Interviewer: The target is D,D-heptose 1,7-bisphosphate phosphatase from Ignavibacteria, and the binder is a small helical protein.

Target sequence: MPIPTIFLDRDGTINNDPGYLSDPKSVTLIEGAGAGIKLLKDAGFLIVVVSNQSGIARGLMTADDVNKVNARINQLLEIYYNTSVDHFFYCPHHEDFGGKEACGCRKPGTGMLEEAVEKFDIDKTASWMVGDSTADIMAAKNFGIRSILVQTGNGREHFSVLQEQNKLPNFTCLNLFDSAKVILKYKSGVFDC

Starting binder: SEEEKAELLRAFRREVEAEFREAAEREGLSYDPEIARAVLAGEPVSEEDFDRFFQVPYLPDRVMQRLIPRFDEPFQRALEELEREQ

A model of the two together, with the target as the first chain:
């Protein structure tokens, strides 16, 4: 059976973004992220993080630093919320810093989402992208799944950019918890108000 | 030790449960297992029941945001001490 999946941006959606987060001790969860992930997992969604981590290309952190931050996020989710992210994908590239060749993985490209489909039997028609930036929404549109822009992180600023480009997401939500509410309402067919 | 880690987690979970119970009683919220099952399965429920269900799960998040700062530092310190002893 294909699995309905929630693709999540990491920084600004799950955790607060201090800029080039490389120290796991500095990880803090955004209000609503833990509860949102718990609800979506309990509802049977696969939870897959897809993040642009250009700090690697910029020489500010290593892949090991990214892995440790991801592990810390799951540690917080597991210990305090009894839930977890099922898999983390990240793109280490940036066109301006050693990754000038076009890479397929950096959002708004779809390479990480495509890799997820190859790794997991994913039901795209029941799947969503939730993120705080234009890159997230455009990756969802390019991949052909529904999208939610959260107002955490960069979401308020990026909403205006998407509006000017006539590229709005399917929904805009306050945070990941509100996103879970919308997704579950949509799944049940109760979303008609 | 692993036993100290497990006891810390049990103590944390007891405090979380107590705080959640107190908050739910104060707000007059109750958990209905049949509504929860239906919402999570994507089955039809009334809009009123759907909205009430979402209040209950959000209460644990608000409790966690208050409690994690108090518990996590001692927990991480204990883990660091165990690693040094190895």
């Amino acid at each position: 059976m294909p699995i309905p999946t929630i693709f999540l941006d990491r920084d600004g959606t799950i955790n607060n973004d201090p800029g080039y987060l490389s120290d796991p001790k500095s990880v803090t969860l955004i209000e609503g992220a833990g509860a949102g992930i718990k609800l979506l997992k309990d509802a049977g969604f696969l939870i897959v993080v897809v993040s642009n981590q250009s700090g690697i290309a910029r020489g500010l952190m290593t892949a090991d630093d990214v892995n440790k931050v991801n592990a810390r996020i799951n540690q917080l989710l597991e210990i305090y919320y009894n839930t977890s992210v099922d898999h983390f994908f990240y793109c280490p590239h940036h066109e301006d810093f050693g990754g000038k060749e076009a890479c397929g993985c950096r959002k708004p490209g779809t390479g990480m989402l495509e890799e997820a489909v190859e790794k997991f039997d994913i039901d795209k028609t029941a799947s969503w992208m939730v993120g705080d930036s234009t890159a997230d929404i455009m990756a969802a549109k390019n991949f052909g799944i529904r999208s939610i822009l959260v107002q955490t992180g960069n979401g308020r600023e990026h909403f205006s950019v998407l509006q000017e480009q006539n590229k709005l997401p399917n929904f805009t939500c306050l945070n990941l918890f509100d996103s879970a509410k919308v997704i579950l309402k949509y799944k049940s067919g109760v979303f008609d108000c | 030790s692993e036993e100290e880690k497990a006891e810390l987690l049990r103590a944390f979970r007891r405090e979380v449960e107590a705080e959640f119970r107190e908050a739910a009683e104060r707000e007059g919220l109750s958990y209905d297992p049949e509504i929860a099952r239906a919402v999570l399965a994507g089955e039809p429920v009334s809009e009123e029941d759907f909205d009430r269900f979402f209040q209950v799960p959000y209460l644990p998040d608000r409790v966690m945001q208050r409690l994690i700062p108090r518990f996590d530092e001692p927990f991480q310190r204990a883990l660091e001490e165990l690693e040094r002893e190895q």

Nothing here rests on binding measured in a laboratory; the structures and the outcomes alike are computed. The first round makes three swaps in the binder at once, V39T/V45L/F54Y. Val39 is in helix 2, Val45 in a loop and Phe54 in helix 3. How does the variant fare?

Designer: It ranks lower than the starting design, which stays the reference. In the reference, the binder's Phe54 lies against the target's Leu39, Phe177, Lys181 and Leu184. Val39 lightly meets the target's Leu184, and Val45 its Val190. The variant's pose is too uncertain for its contacts to be read, so the prediction can't say which swap does the harm. One possible reason is that both Thr39 and Tyr54 bring a polar hydroxyl to largely greasy surroundings.

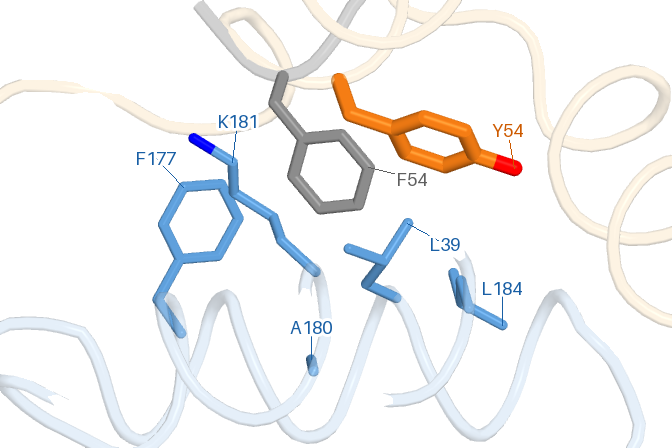
F54Y in close-up, with the old side chain in gray, the new one in orange and the target's Leu39, Phe177, Ala180, Lys181 and Leu184 in blue. In every panel, a dashed line is a polar contact in that particular model; the text goes by what most predictions agree on, which may be fewer bonds.

Interviewer: The next round changes Phe54 alone: F54L. What does leucine do there?

Designer: This one is predicted to be damaging, and the starting design remains the reference. Leucine is greasy like phenylalanine, but it is smaller and has no aromatic ring. It probably fills the space beside the target's Leu39, Phe177, Lys181 and Leu184 less well. That stays an inference, because the variant's placement is again too unsure to show its contacts.

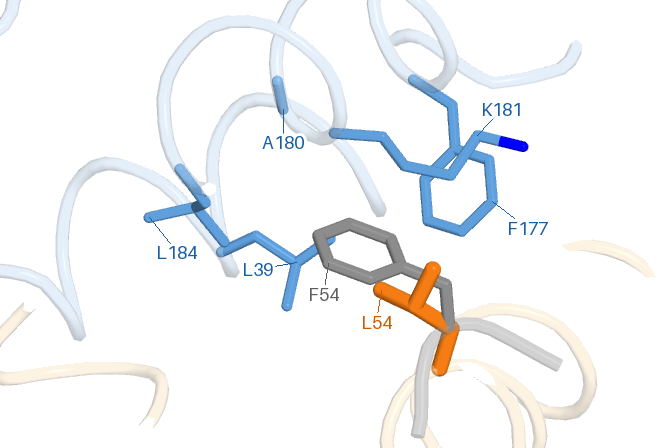
F54L in close-up, with the target's Leu39, Phe177, Ala180, Lys181 and Leu184.

Interviewer: Now a loop position, between helices 2 and 3: E43P.

Designer: The swap ranks lower and is not kept. Glu43 has only a slight contact with the target's Ser188, so little direct binding is at stake. Proline stiffens the backbone, which may disturb how the loop holds its neighboring helices. No reliable pose is available to test that idea.

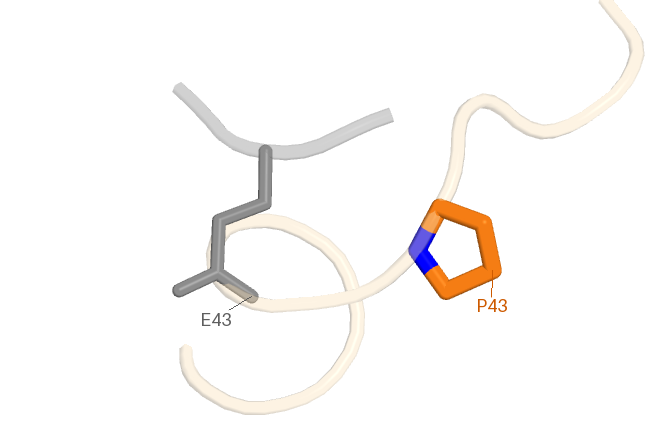
E43P laid onto the earlier design's pose, with no target residue close enough to be drawn.

Interviewer: Back to helix 2, with a single swap: V39S.

Designer: Serine is predicted to be damaging here, so the reference is still the starting design. Val39 lightly touches the target's Leu184. Serine is smaller and polar, and so probably a poorer neighbor for a leucine. As before, the model doesn't settle on a dependable pose, and the new contacts remain unknown.

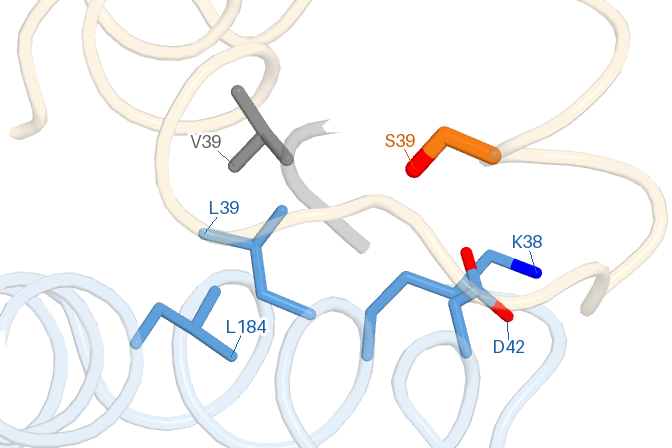
V39S laid onto the earlier design's pose, with the target's Lys38, Leu39, Asp42 and Leu184.

Interviewer: Next is P57A, in helix 3.

Designer: It ranks higher, and the variant with Ala57 becomes the reference. Pro57 rests against the target's Leu39. Ala57 keeps that contact and also meets the target's Phe177. Alanine suits a helix better than proline does, which may let this stretch settle more comfortably against the greasy patch.

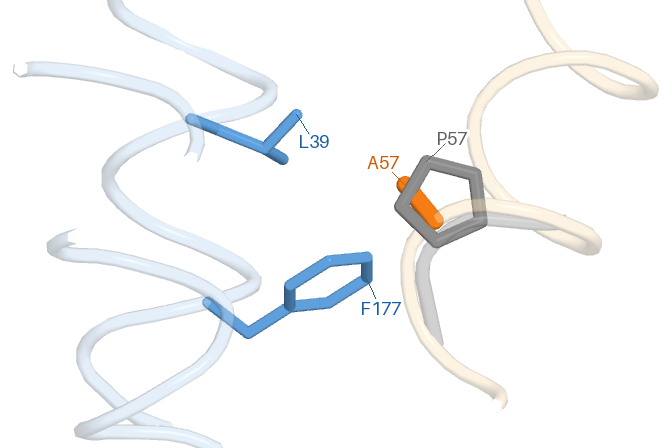
P57A in close-up, with the target's Leu39 and Phe177.

Interviewer: With Ala57 in place, the following round swaps a helix 1 residue: A24L.

Designer: The swap is predicted to be advantageous, and Leu24 joins Ala57 in the reference. Yet neither alanine nor leucine has a steady contact with the target at this position. Elsewhere, the binder's Gln65 regains contact with the target's Glu31, while Leu9 loses Ile79, Val16 loses Tyr80 and Gln76 loses a hydrogen bond to Gln75. The interface contacts don't explain the gain. Leucine's larger greasy side chain may help the binder's own packing, but that is only a guess.

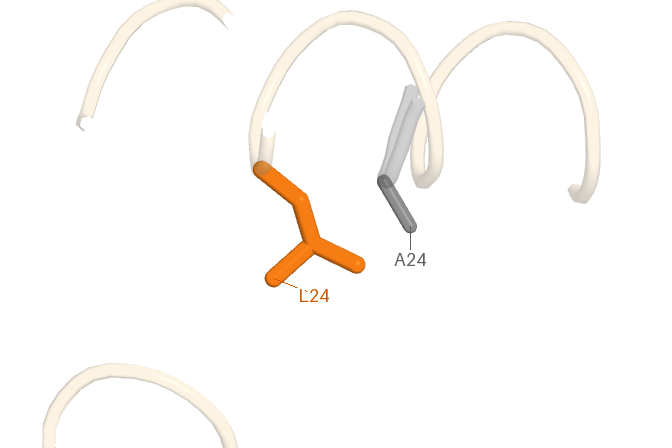
A24L in close-up, with no target residue close enough to be drawn.

Interviewer: Now a charged residue in helix 3 gives way to a greasy one: D72I.

Designer: It ranks far lower, so the reference is unchanged. The binder's Asp72 forms a salt bridge with the target's Arg72 and a hydrogen bond to its Tyr80. Ile72 still lies against Tyr80, but it has neither charge nor polar group to replace those bonds, which is the likely reason for the drop. Other contacts go too, including the salt bridge between the binder's Glu47 and the target's Lys185.

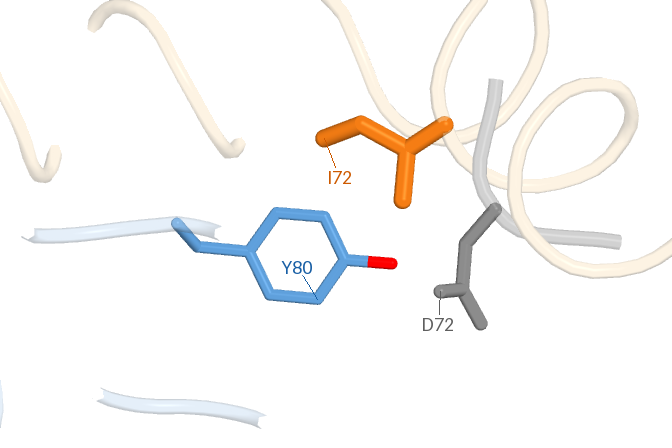
D72I in close-up, with the old binder laid onto the new pose and the target's Tyr80.

Interviewer: The next round combines F12Y/L40G/G42Y, in helix 1, helix 2 and the loop after it.

Designer: Together they are predicted to be severely damaging, and the reference holds. Phe12 sits against the target's Tyr80, and Tyr12 keeps no steady contact. Leu40 covers the target's Asp42 and Ala43; Gly40 gives that up, though its backbone hydrogen-bonds to Lys187. Tyr42 gains a firmer contact with Lys187 than Gly42 has. Glycine's lack of a side chain may account for part of the loss, but the three effects can't be separated.

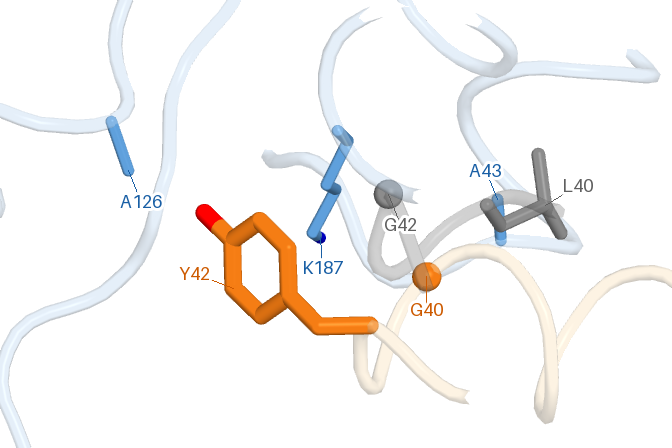
L40G and G42Y in close-up, with the old binder laid onto the new pose and the target's Ala43, Ala126 and Lys187.

Interviewer: Helix 3 again, with one swap: M64N.

Designer: Asparagine ranks higher and enters the reference, alongside Ala57 and Leu24. Met64 lies against the target's Tyr80 and Tyr81. Asn64 keeps both contacts, and its side chain adds a hydrogen bond to the backbone of Tyr80. That polar bond probably helps. The surroundings shift as well: Leu9, Val16 and Pro60 gain target contacts, while Phe12 and Phe50 lose some.

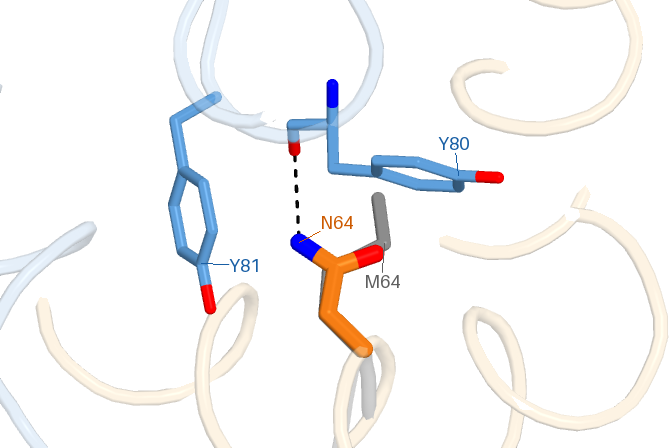
M64N in close-up, with the target's Tyr80 and Tyr81.

Interviewer: On that new reference comes a swap in helix 1: V16R.

Designer: It comes out about level, so Val16 stays for now. Valine rests against the target's Tyr80, whereas the arginine side chain hydrogen-bonds to that residue's backbone. A greasy contact is traded for a polar one, and the two may roughly balance. Nearby, Phe12 and Phe50 recover contacts while Leu9, Pro60 and Asp61 lose some.

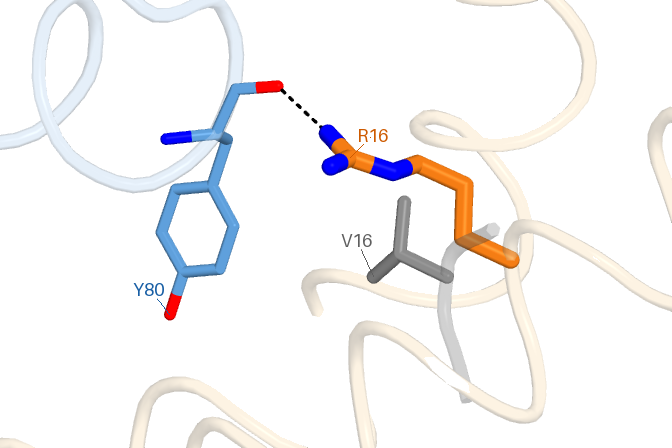
V16R in close-up, with the old binder laid onto the new pose and the target's Tyr80.

Interviewer: The same arginine returns with two helix 3 swaps: V16R/F50E/D61N.

Designer: This set ranks higher, and all three swaps are carried forward. Arg16 now hydrogen-bonds to the backbone of the target's Ile79. Glu50 stays beside Lys185, where Phe50 was, but gives up Val190. Asp61 sits near the target's Glu31, which has the same charge. Asn61 keeps the hydrogen bond to the backbone of Gly32, though it loses the one to Tyr81. Since V16R alone is about even on this same reference, the gain seems to need F50E, D61N or both. Charges better matched to their neighbors are a plausible cause, but the two aren't tested apart.

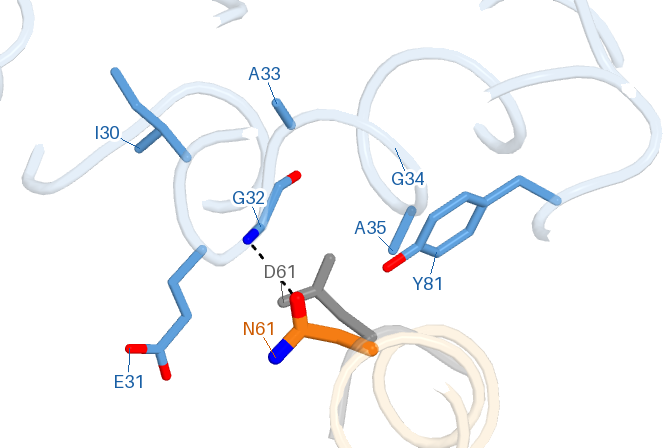
D61N in close-up, with the target's Ile30, Glu31, Gly32, Ala33, Gly34, Ala35 and Tyr81.

Interviewer: Position 72 comes up again, this time with an aromatic residue: D72Y.

Designer: Tyrosine ranks far lower, and Asp72 stays. The new ring lies against the target's Leu76 and Tyr80, but the salt bridge with Arg72 and the hydrogen bonds to Tyr80 are gone. Tyrosine can form hydrogen bonds, but it lacks aspartate's negative charge, so the lost pairing with Arg72 is the likeliest cause.

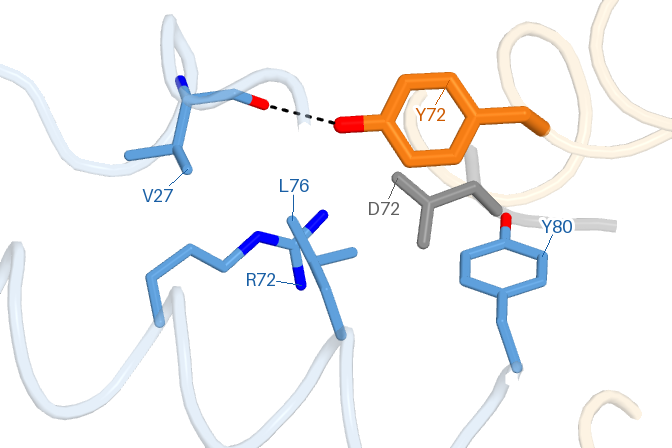
D72Y in close-up, with the target's Val27, Arg72, Leu76 and Tyr80.

Interviewer: One position earlier in the same helix: F71Y.

Designer: The swap is predicted to be tolerated, with no clear change in rank, and the reference keeps Phe71. Both side chains only graze the target's Tyr80. They share an aromatic ring, and the added hydroxyl finds no recorded partner, which fits the even result.

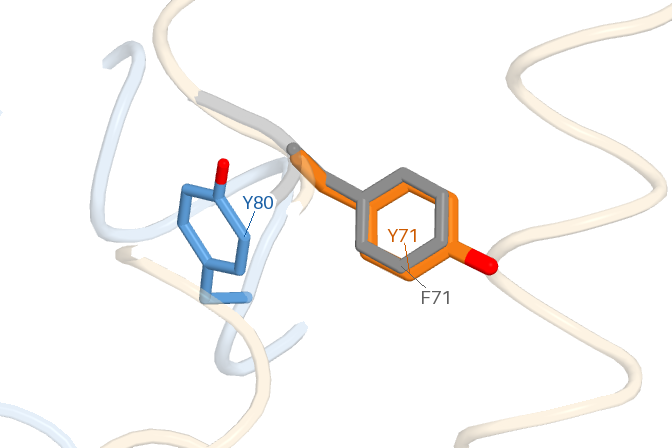
F71Y in close-up, with the target's Tyr80.

Interviewer: Further along helix 3, what about F75I?

Designer: This too is roughly neutral, and Phe75 remains. Phenylalanine and isoleucine both rest against the target's Ile79. A greasy side chain of either shape seems to serve there.

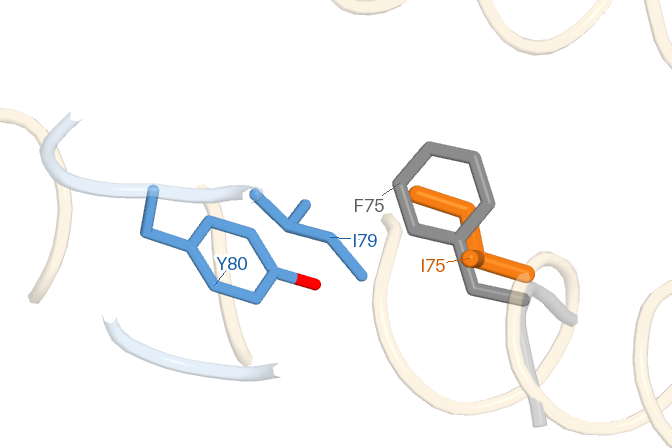
F75I in close-up, with the target's Ile79 and Tyr80.

Interviewer: Another combined round spans all three helices: F12L/L40F/N61M.

Designer: It ranks far lower and is dropped. Leu12 keeps Phe12's contacts with the target's Ile79 and Tyr80. Phe40 even adds Leu39 and Leu184 to Leu40's contacts with Asp42 and Ala43, and keeps the backbone hydrogen bond to Lys187. Met61, however, lies against Glu31 and loses Asn61's hydrogen bond to the backbone of Gly32. Methionine's side chain can't stand in for that polar group, so this may matter most, but the round doesn't isolate it.

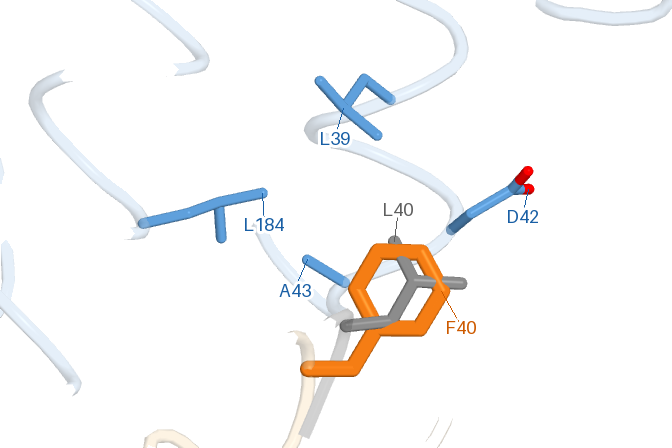
L40F in close-up, with the target's Leu39, Asp42, Ala43 and Leu184.

Interviewer: And in helix 1, E25A?

Designer: There is no meaningful change in rank, so Glu25 stays. Neither side chain has a steady contact with the target, which is consistent with so small an effect.

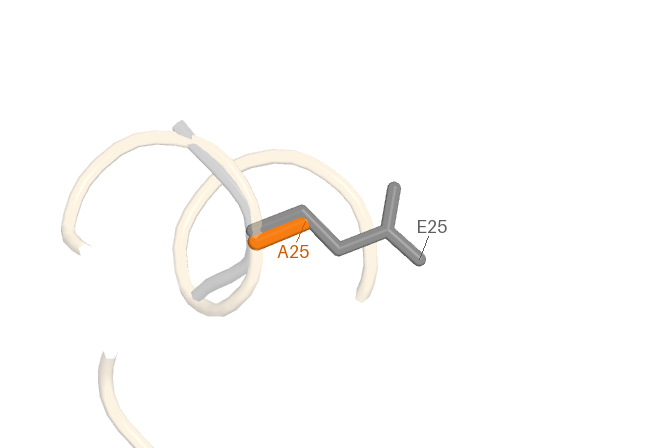
E25A in close-up, with no target residue close enough to be drawn.

Interviewer: Where does that leave the best design?

Designer: The reference from the V16R/F50E/D61N round is the overall best. It also carries P57A, A24L and M64N, and it ranks far higher than the starting design, with a confidently predicted interface.

Final binder: SEEEKAELLRAFRREREAEFREALEREGLSYDPEIARAVLAGEPVSEEDEDRFFQVAYLPNRVNQRLIPRFDEPFQRALEELEREQ

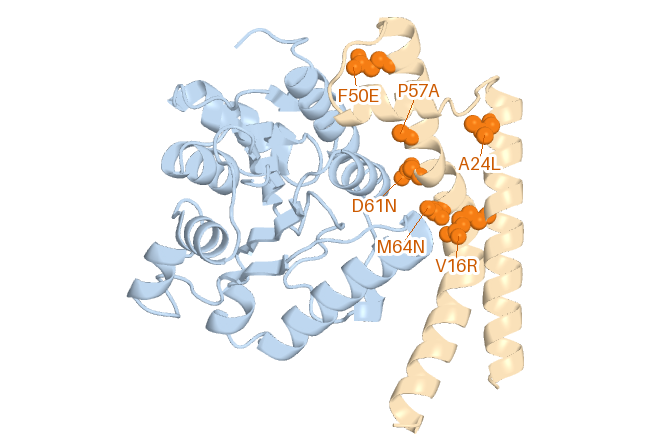
The whole final complex, with the target in pale blue, the binder in pale orange and the side chains that differ from the start as orange spheres.

Interviewer: What, then, does this target want from a binder?

Designer: The predictions favor a helix 3 that mixes greasy and polar contacts. Position 72 gives the clearest lesson: keep aspartate facing the target's Arg72 and Tyr80, since both a greasy and an aromatic replacement are heavily penalized. At 64, asparagine is favored for reaching the backbone of Tyr80 while still covering Tyr80 and Tyr81.

The greasy patch around the target's Leu39, Phe177 and Leu184 favors phenylalanine at 54 over leucine; tyrosine there is tested only in a losing combination. Alanine is preferred to proline at 57, and valine to serine at 39.

Some advice is less certain. Glutamate at 50, near Lys185, and asparagine at 61, near Glu31 and Gly32, do well together, but their shares are unknown. Phe12 and Leu40 are worth keeping, though their replacements fail only in combinations. Position 16 accepts valine or arginine, 71 accepts phenylalanine or tyrosine, and 75 accepts phenylalanine or isoleucine.

Away from direct contact, leucine is favored at 24, and 25 is tolerant. What to avoid is removing the charge at 72, putting serine at 39 or placing proline at 43 in the loop.